# A nanobody against the strands, loops and helix of KhpA

The surface that this nanobody covered on KhpA, an RNA-binding protein from Bdellovibrio, consisted of strands bearing both hydrophobic and charged side chains, their adjoining loops, and a stretch of helix. Every structure and effect described here was predicted by computation, and none rests on a binding measurement.

Target sequence: MNDMESYKGFKEENRIKGDDINADEYREEIRQLIEKVVRFLVDQPETVTVTTYVGPKTTVYRVNCAKDNLGQVIGAQGKTIMGLRAVVHAMTARNGIRSIVEIPV

Starting nanobody: QVQLQESGGGLVQPGGSLRLSCAASGFIDDNSSLSWVRQAPGEGREWVSSILVIDGSTYYADSVKGRFTIARDNVKNTLYLLMDSLKSDDTAVYYCARQDYSPDGRVSWGQGTQVTVSS

Predicted structure:
Amino acid sequence: MNDMESYKGFKEENRIKGDDINADEYREEIRQLIEKVVRFLVDQPETVTVTTYVGPKTTVYRVNCAKDNLGQVIGAQGKTIMGLRAVVHAMTARNGIRSIVEIPV
Amino acid sequence: QVQLQESGGGLVQPGGSLRLSCAASGFIDDNSSLSWVRQAPGEGREWVSSILVIDGSTYYADSVKGRFTIARDNVKNTLYLLMDSLKSDDTAVYYCARQDYSPDGRVSWGQGTQVTVSS
Repeated sequence: MNDMESYKGFKEENRIKGDDINADEYREEIRQLIEKVVRFLVDQPETVTVTTYVGPKTTVYRVNCAKDNLGQVIGAQGKTIMGLRAVVHAMTARNGIRSIVEIPV
Repeated sequence: QVQLQESGGGLVQPGGSLRLSCAASGFIDDNSSLSWVRQAPGEGREWVSSILVIDGSTYYADSVKGRFTIARDNVKNTLYLLMDSLKSDDTAVYYCARQDYSPDGRVSWGQGTQVTVSS
């Protein structure tokens, strides 16, 4: 960034390469977003954690929560987790990052 | 429907090694992960490791990273867990599991194989 800071900062719309330092900052922002969304979905938000695993081709966001809250993350007919996955995939793809959202088994 | 069958468990001394296998029958969609999960007596399930079907990416819990290796043989449709530097804390029933990222989120499980690390 040169001296055109917050107003024009990220407007250049550069794709973030999957292994550079800016990509790691972006991955952390997405981790926090997923964690916050999931915490709004469940009865015991304090049990929710999201861990990032960065592979050579794919970033995995692993969601954990209390076992009896898992149904709230999944939603009826899987609609909630499907929606979360769709939004996360779209956001990360715009930044050149292939991602998945994994729930506890 | 995928059916999973684990094998290769047994009794081993601390510091020893063991290879677990999970034979899969049925179709495994590219939009899946295959995992090892363990459960010690009287405890909840603990995720150990996963491999993504689509690109072979592997992921490990911190407690096993550097000691365990997950691998998949697509030709034999078999998932492996190579366990090195085993500790008593690794004693558990080990299950393989398949998670489809489809909307229903269902997980297929094997029957489990016992690993006991004891001097």

Numbering runs sequentially along each chain and follows no antibody scheme. Each trial made one or more swaps in the incumbent, the best design up to that point.

At the start, the binder's CDR2 lay against the target loop containing K57 and T58, while CDR3 reached target M82 and R85 on the helix. Binder S33 and Q99 converged on target E102, and framework residues covered target Y53, R62 and V105.

## The strands around target I100 and E102

Trial 1 swapped L to M at position 52, Q to M at position 99 and D to W at position 104, and underperformed the starting design in silico by a wide margin. Binder L52 had rested on target T58 and I100, while binder D104 only grazed the target. Binder Q99 had hydrogen-bonded to target R85 and the backbone of I103. Methionine cannot replace those amide bonds, a plausible cost, but the variant had no reliable pose in which to check this.

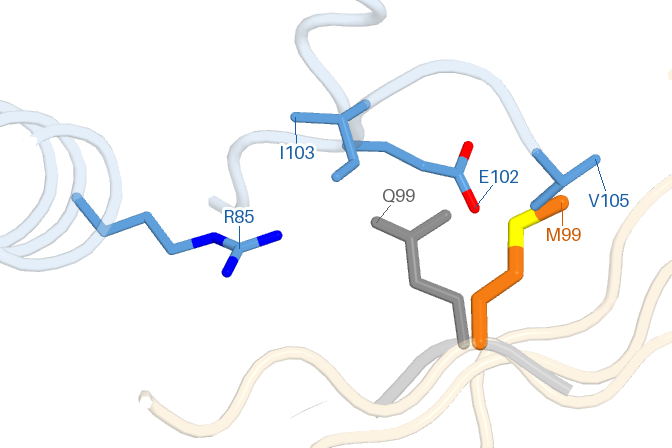
Q to M at position 99, laid onto the earlier pose, with the old side chain gray, the new one orange, and target R85, E102, I103 and V105 blue. Throughout, dashed lines are the polar contacts of just the one model drawn; only those that persist from model to model count as bonds in the text.

Trial 2 made one swap, L to W at position 52, which was predicted to impair binding. The leucine had fitted against target T58 and I100, whereas the tryptophan variant could not be placed with confidence. Both side chains are hydrophobic, so the likely difficulty was the bulk of a rigid indole at this CDR2 site.

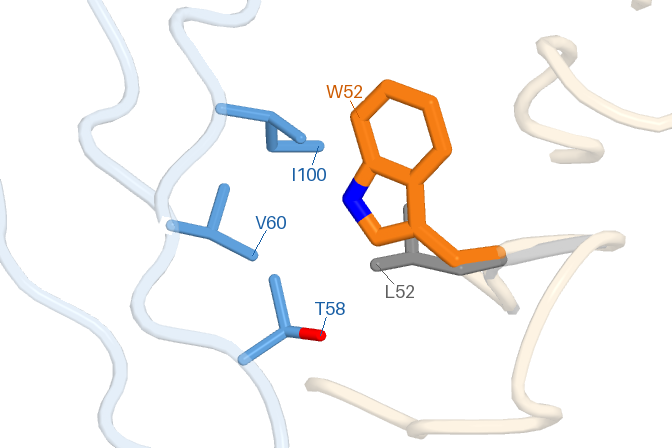
L to W at position 52, laid onto the earlier pose, beside target T58, V60 and I100.

Trial 3 combined S to I at position 50, Y to L at position 59 and Q to Y at position 99, and greatly underperformed in silico. Binder S50 had lain at the fringe of target R62 and E102. Binder Y59 had covered target Y53 and V60 and hydrogen-bonded to the T58 backbone, which a leucine side chain cannot do. With Q99 also replaced and no dependable pose, the loss could not be assigned to one swap.

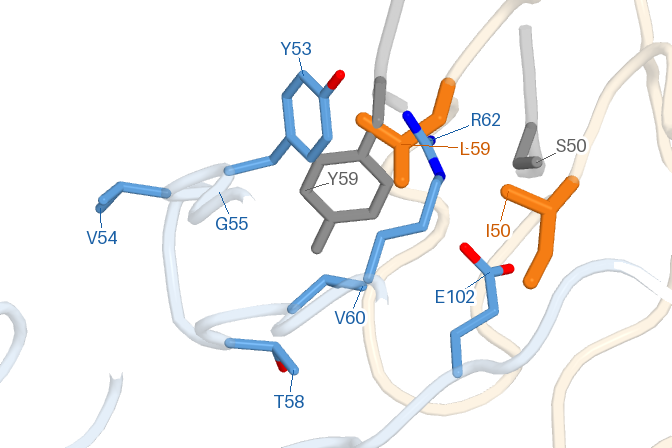
Y to L at position 59 and S to I at position 50, with target Y53, T58, V60, R62 and E102.

In trial 4, S to Y at position 33, S to Y at position 50 and G to I at position 105 were predicted to impair binding severely. Binder S33, in CDR1, had hydrogen-bonded to target E102, and binder G105 had brushed target I103. Three small residues became large, so crowding was a reasonable suspicion, although no trustworthy complex emerged.

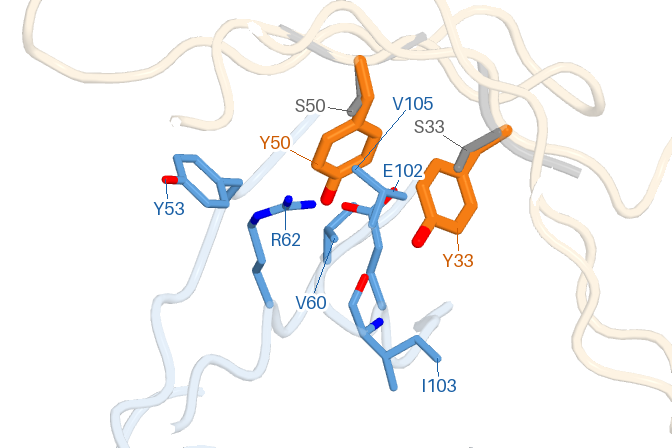
S to Y at positions 50 and 33, laid onto the earlier pose, near target Y53, R62 and E102.

Trial 5 paired S to N at position 50 with Y to E at position 101, and underperformed in silico. Binder Y101 had lain against target R85, I100 and E102, with its backbone bonded to R85. Glutamate removed the ring and may have brought a repelling charge near target E102, but the variant's placement was uncertain and the asparagine could also have contributed.

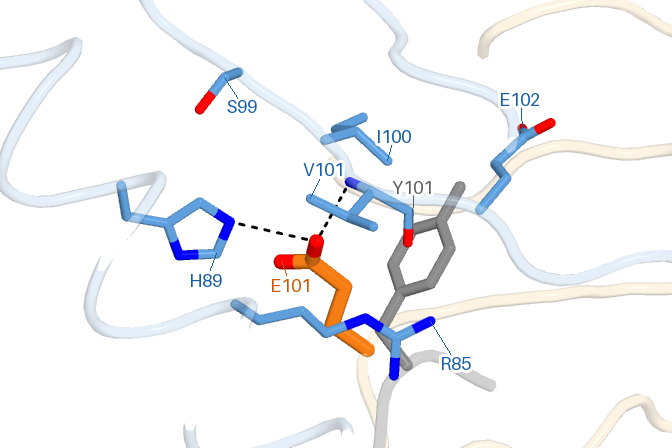
Y to E at position 101, among target R85, I100 and E102.

## The target loop from G55 to T58 and its surroundings

Trial 6 swapped S to D at position 57, D to S at position 100 and S to T at position 102, and outperformed the starting design in silico. Binder S57 had only skimmed the target loop. D57 settled against target G55, P56 and K57 and hydrogen-bonded to the backbone of K57 and T58, a role suited to a carboxylate, which readily accepts bonds from backbone amides. Binder S100 just reached target R85, and T102 made no lasting contact. All three swaps passed into the new incumbent.

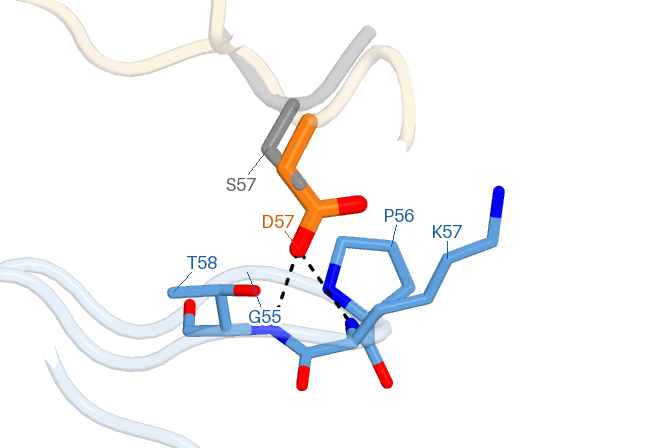
S to D at position 57, beside target G55, P56, K57 and T58.

Trial 7, D to S at position 57, was predicted to impair binding. The serine kept only faint contact with target P56 and K57, and binder D55 lost its backbone hydrogen bond to K57. This reversal isolated the aspartate's contribution and suggested that it also steadied the neighboring part of CDR2.

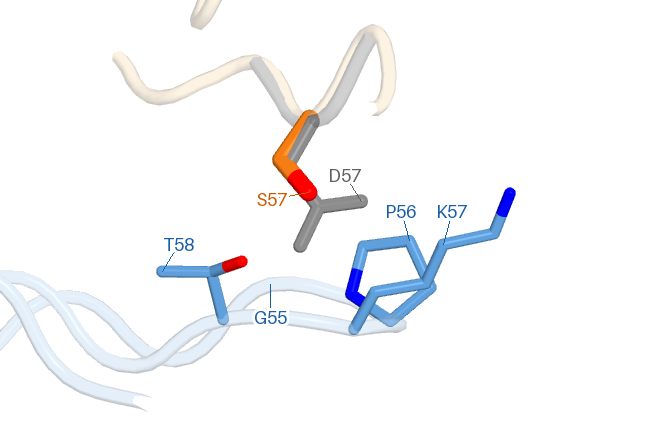
D to S at position 57, with the target loop from G55 to T58.

Trial 8 brought together Y to W at position 59, P to M at position 103 and D to E at position 104, and underperformed the incumbent in silico. Binder W59 still covered target Y53 and V60 and reached I100, but lacked the tyrosine's bond to the T58 backbone. Binder D57 gained a bond to target T58 while slipping off G55 and P56. Binder M103 touched target M82 less than proline had, and E104 stayed peripheral. A disturbed fit along the loop was one possible cause.

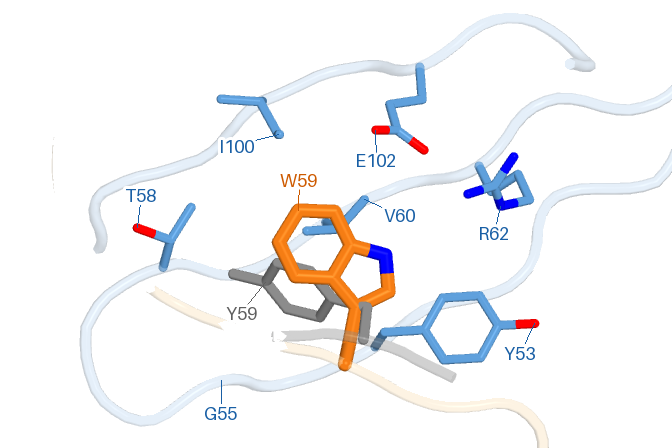
Y to W at position 59, with target Y53, G55, T58, V60 and I100.

## The helix at target R85 and the adjoining strands

In trial 9, Y to N at position 101 and D to S at position 104 were predicted to impair binding. Binder N101 hydrogen-bonded to target R85 but gave up the tyrosine's contacts with I100 and E102. Binder S104 remained marginal, and Q99 lost contact with target V105. Uncovering the hydrophobic target I100 may have cost more than the new polar bond returned.

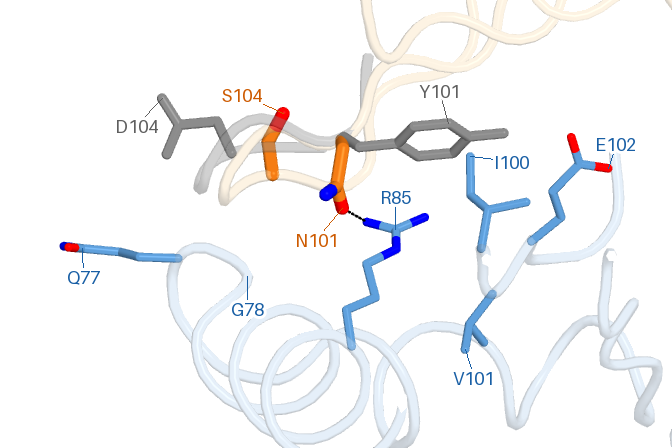
Y to N at position 101 and D to S at position 104, with target Q77, G78, R85, I100 and E102.

Trial 10 swapped S to D at position 33 and S to R at position 50, and underperformed heavily in silico. No credible pose remained. Aspartate would have put a negative charge where binder S33 had bonded to target E102, and arginine a long, positive side chain near target R62. Either repulsion could have mattered.

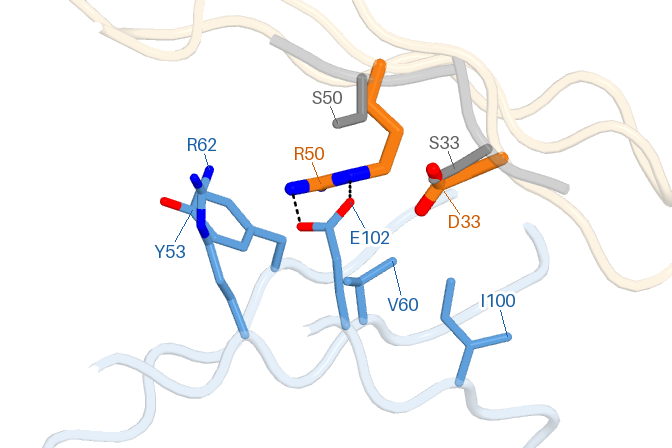
S to R at position 50 and S to D at position 33, near target R62 and E102.

Trial 11, P to G at position 103, was predicted to improve binding. The proline's contact with target M82 disappeared, but the backbones of binder G103 and Y101 both gained hydrogen bonds to target R85. Glycine's flexibility probably let CDR3 turn its carbonyls toward the arginine. The gain came even though binder Y101 lost its packing on R85 and its bond to target E102, and binder Q99 left target V105. This variant became the incumbent.

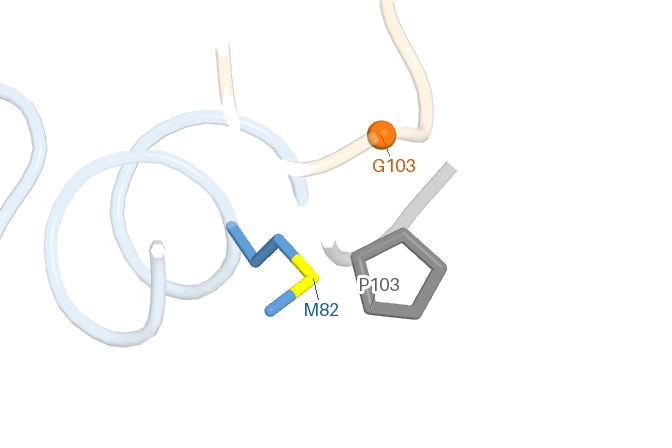
P to G at position 103, beside target M82.

Trial 12 combined S to R at position 33 with G to K at position 103, and underperformed sharply in silico. The serine had bonded to target E102 and the glycine backbone to target R85. With long, charged side chains at both sites, the binder found no convincing placement, and the two effects could not be separated.

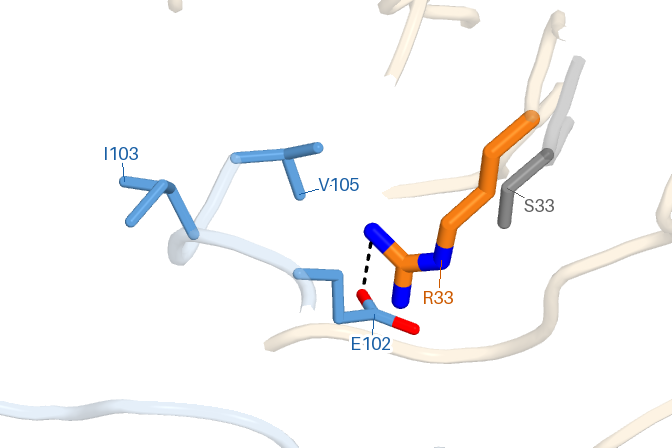
S to R at position 33, with target E102, I103 and V105.

In trial 13, S to K at position 100, Y to I at position 101 and G to Y at position 103 were predicted to impair binding. Binder I101 kept contact with target I100 but lost the backbone bond to R85, which instead bonded to the backbones of binder K100, Y103 and D104. Binder D104 also reached target M82, and binder D57 gained a salt bridge to target K57. These richer contacts did not explain the outcome.

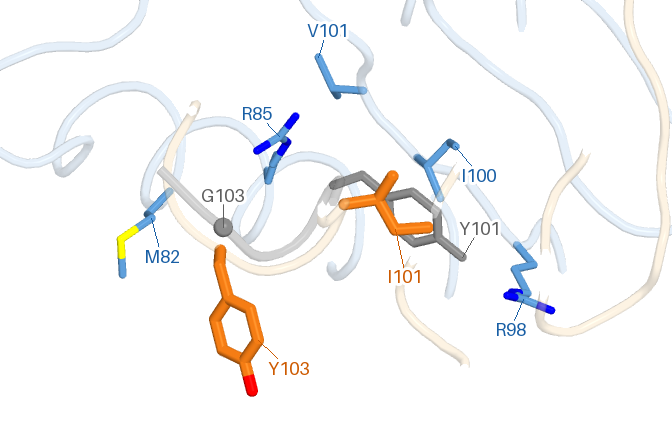
Y to I at position 101 and G to Y at position 103, with target M82, R85 and I100.

Trial 14 swapped D to S at position 57 and Q to F at position 99, and underperformed in silico by a large margin. The variant could not be positioned reliably. Losing the aspartate's hold on the target loop had already been costly in trial 7, and phenylalanine probably added to the damage because it cannot make glutamine's hydrogen bonds to target R85 and I103.

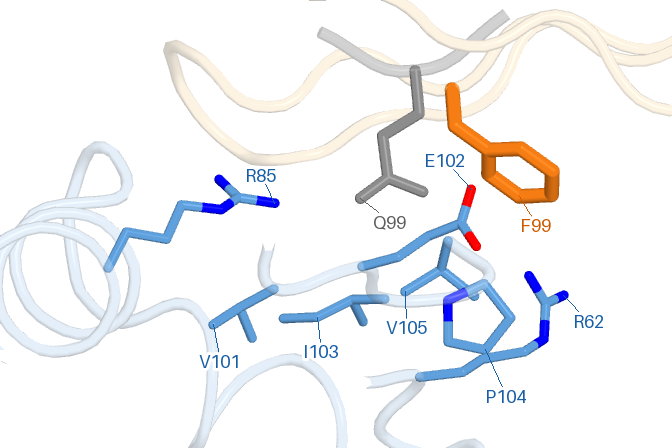
Q to F at position 99, among target R85, E102 and I103.

Trial 15 paired I to R at position 54 with Y to I at position 101, and outperformed the incumbent in silico. Binder I54 had leaned on target R98, whereas R54 had no persistent partner. Binder I101 kept a hydrophobic contact with target I100 without the backbone bond to R85, and binder D104 settled onto target M82. Since I101 had also appeared in trial 13 and R54 was never tested alone, neither could take the credit. Both were carried forward.

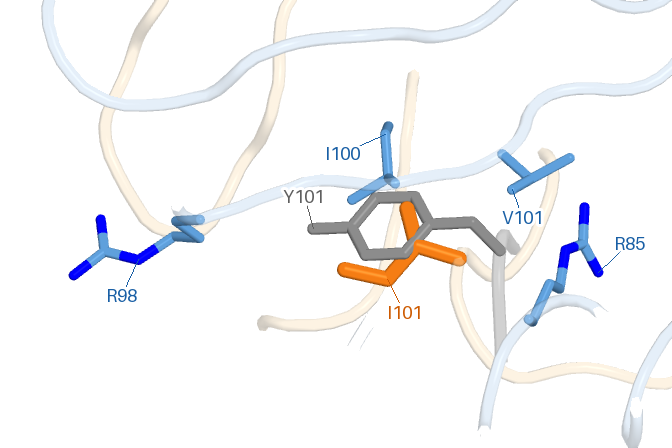
Y to I at position 101, with target R85, R98, I100 and V101.

## Polar contacts at target E102, R85 and T58

In trial 16, S to Q at position 33 and Q to N at position 99 were predicted to impair binding greatly. Binder Q33 still hydrogen-bonded to target E102, but N99 scarcely reached target R85 and lost the glutamine's contacts with E102 and I103. Asparagine carries the same amide on a chain one carbon shorter, which suggested that reach mattered here, although Q33 may have shared the blame.

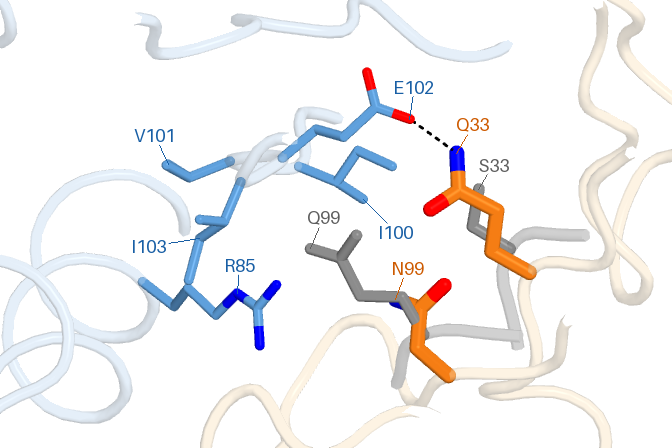
Q to N at position 99 and S to Q at position 33, with target R85, E102 and I103.

Trial 17 tested S to R at position 33 alone, and it strongly underperformed in silico. The arginine lay against target E102 and formed a salt bridge with it, but binder Q99 lost its hydrogen bonds to target R85 and the I103 backbone. An attractive charge pair had apparently come at the price of displacing a well-placed neighbor.

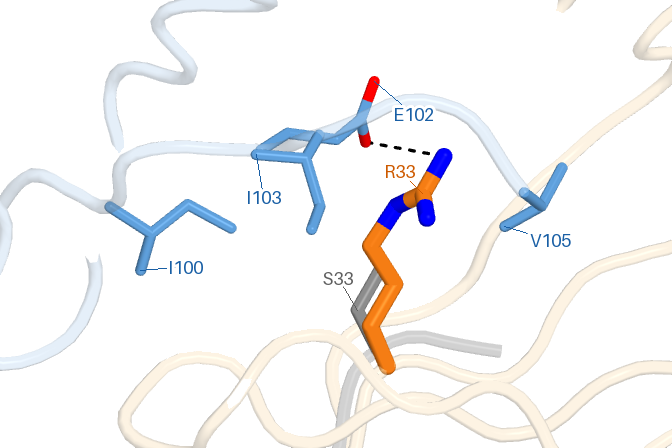
S to R at position 33, beside target I100, E102, I103 and V105.

Trial 18, T to I at position 102, roughly matched the incumbent in silico. Both side chains made only glancing contact with target M82 and R85, so the extra hydrophobic surface presumably had little to cover. The incumbent kept its threonine.

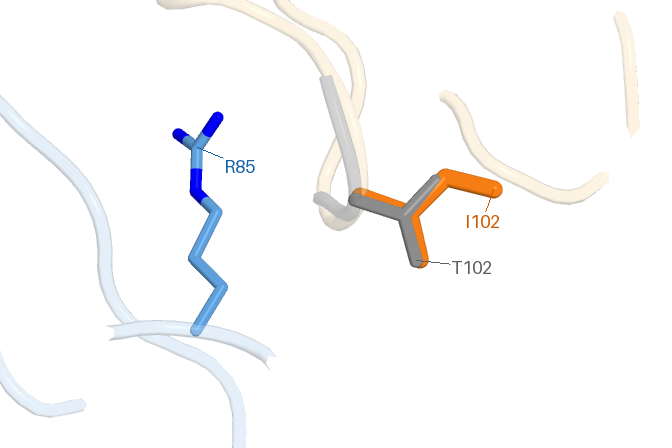
T to I at position 102, near target R85.

Trial 19 swapped D to T at position 55, Y to D at position 59 and G to E at position 103, and was predicted to impair binding severely. Binder D55 had hydrogen-bonded to target K57 and T58, Y59 had covered target Y53, G55 and V60, and the G103 backbone had bonded to target R85. Three contact points changed at once, and no well-defined pose remained to show which mattered most.

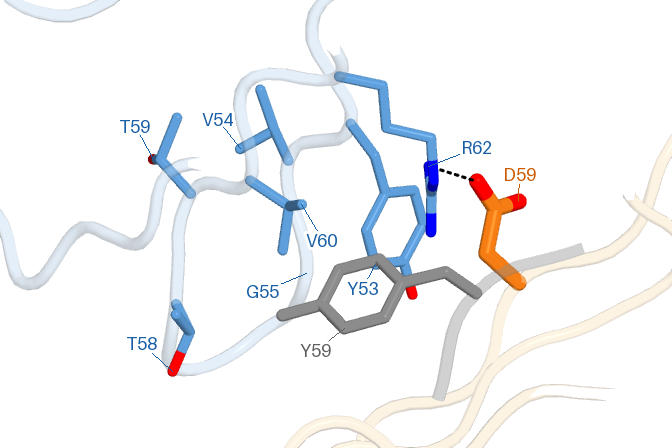
Y to D at position 59, with target Y53, G55, T58 and V60.

## The whole interface

The best design was the incumbent from trial 15, which far outperformed the start in silico. Its changed residues were R54 and D57 in CDR2, and S100, I101, T102 and G103 in CDR3, and its interface was predicted with confidence.

Final nanobody: QVQLQESGGGLVQPGGSLRLSCAASGFIDDNSSLSWVRQAPGEGREWVSSILVRDGDTYYADSVKGRFTIARDNVKNTLYLLMDSLKSDDTAVYYCARQSITGDGRVSWGQGTQVTVSS

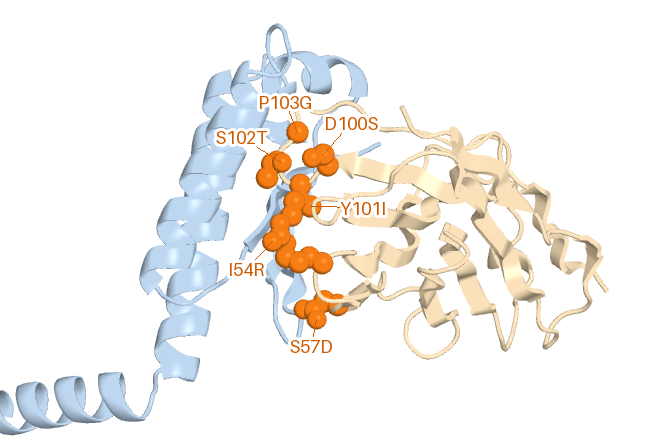
The whole final complex, with the target pale blue, the binder pale orange and the side chains that differ from the start as orange spheres.

Along the target loop, the predictions favored an aspartate at binder position 57 to bond with the backbone, supported by the retained D55. On the adjacent strands they favored a medium-sized hydrophobic residue at binder position 52 and a tyrosine at 59, which supplied both a ring and a hydrogen bond. Binder W47 covered target Y53 and R62, and binder V37, V107 and W109 surrounded target V105, though none of these four was varied.

Around target E102 and R85, the predictions favored a small serine at binder position 33 and glutamine at 99. Every variant lacking that glutamine fared far worse, though it was never swapped alone. The preferred CDR3 also kept a hydrophobic side chain at position 101 against target I100, and a glycine at 103 that offered its backbone to target R85.

The predictions argued against tryptophan at binder position 52, arginine at 33 and, on evidence from combined swaps only, larger residues at 50. Above all, they disfavored gaining a new contact at the expense of the hydrogen bonds around binder Q99.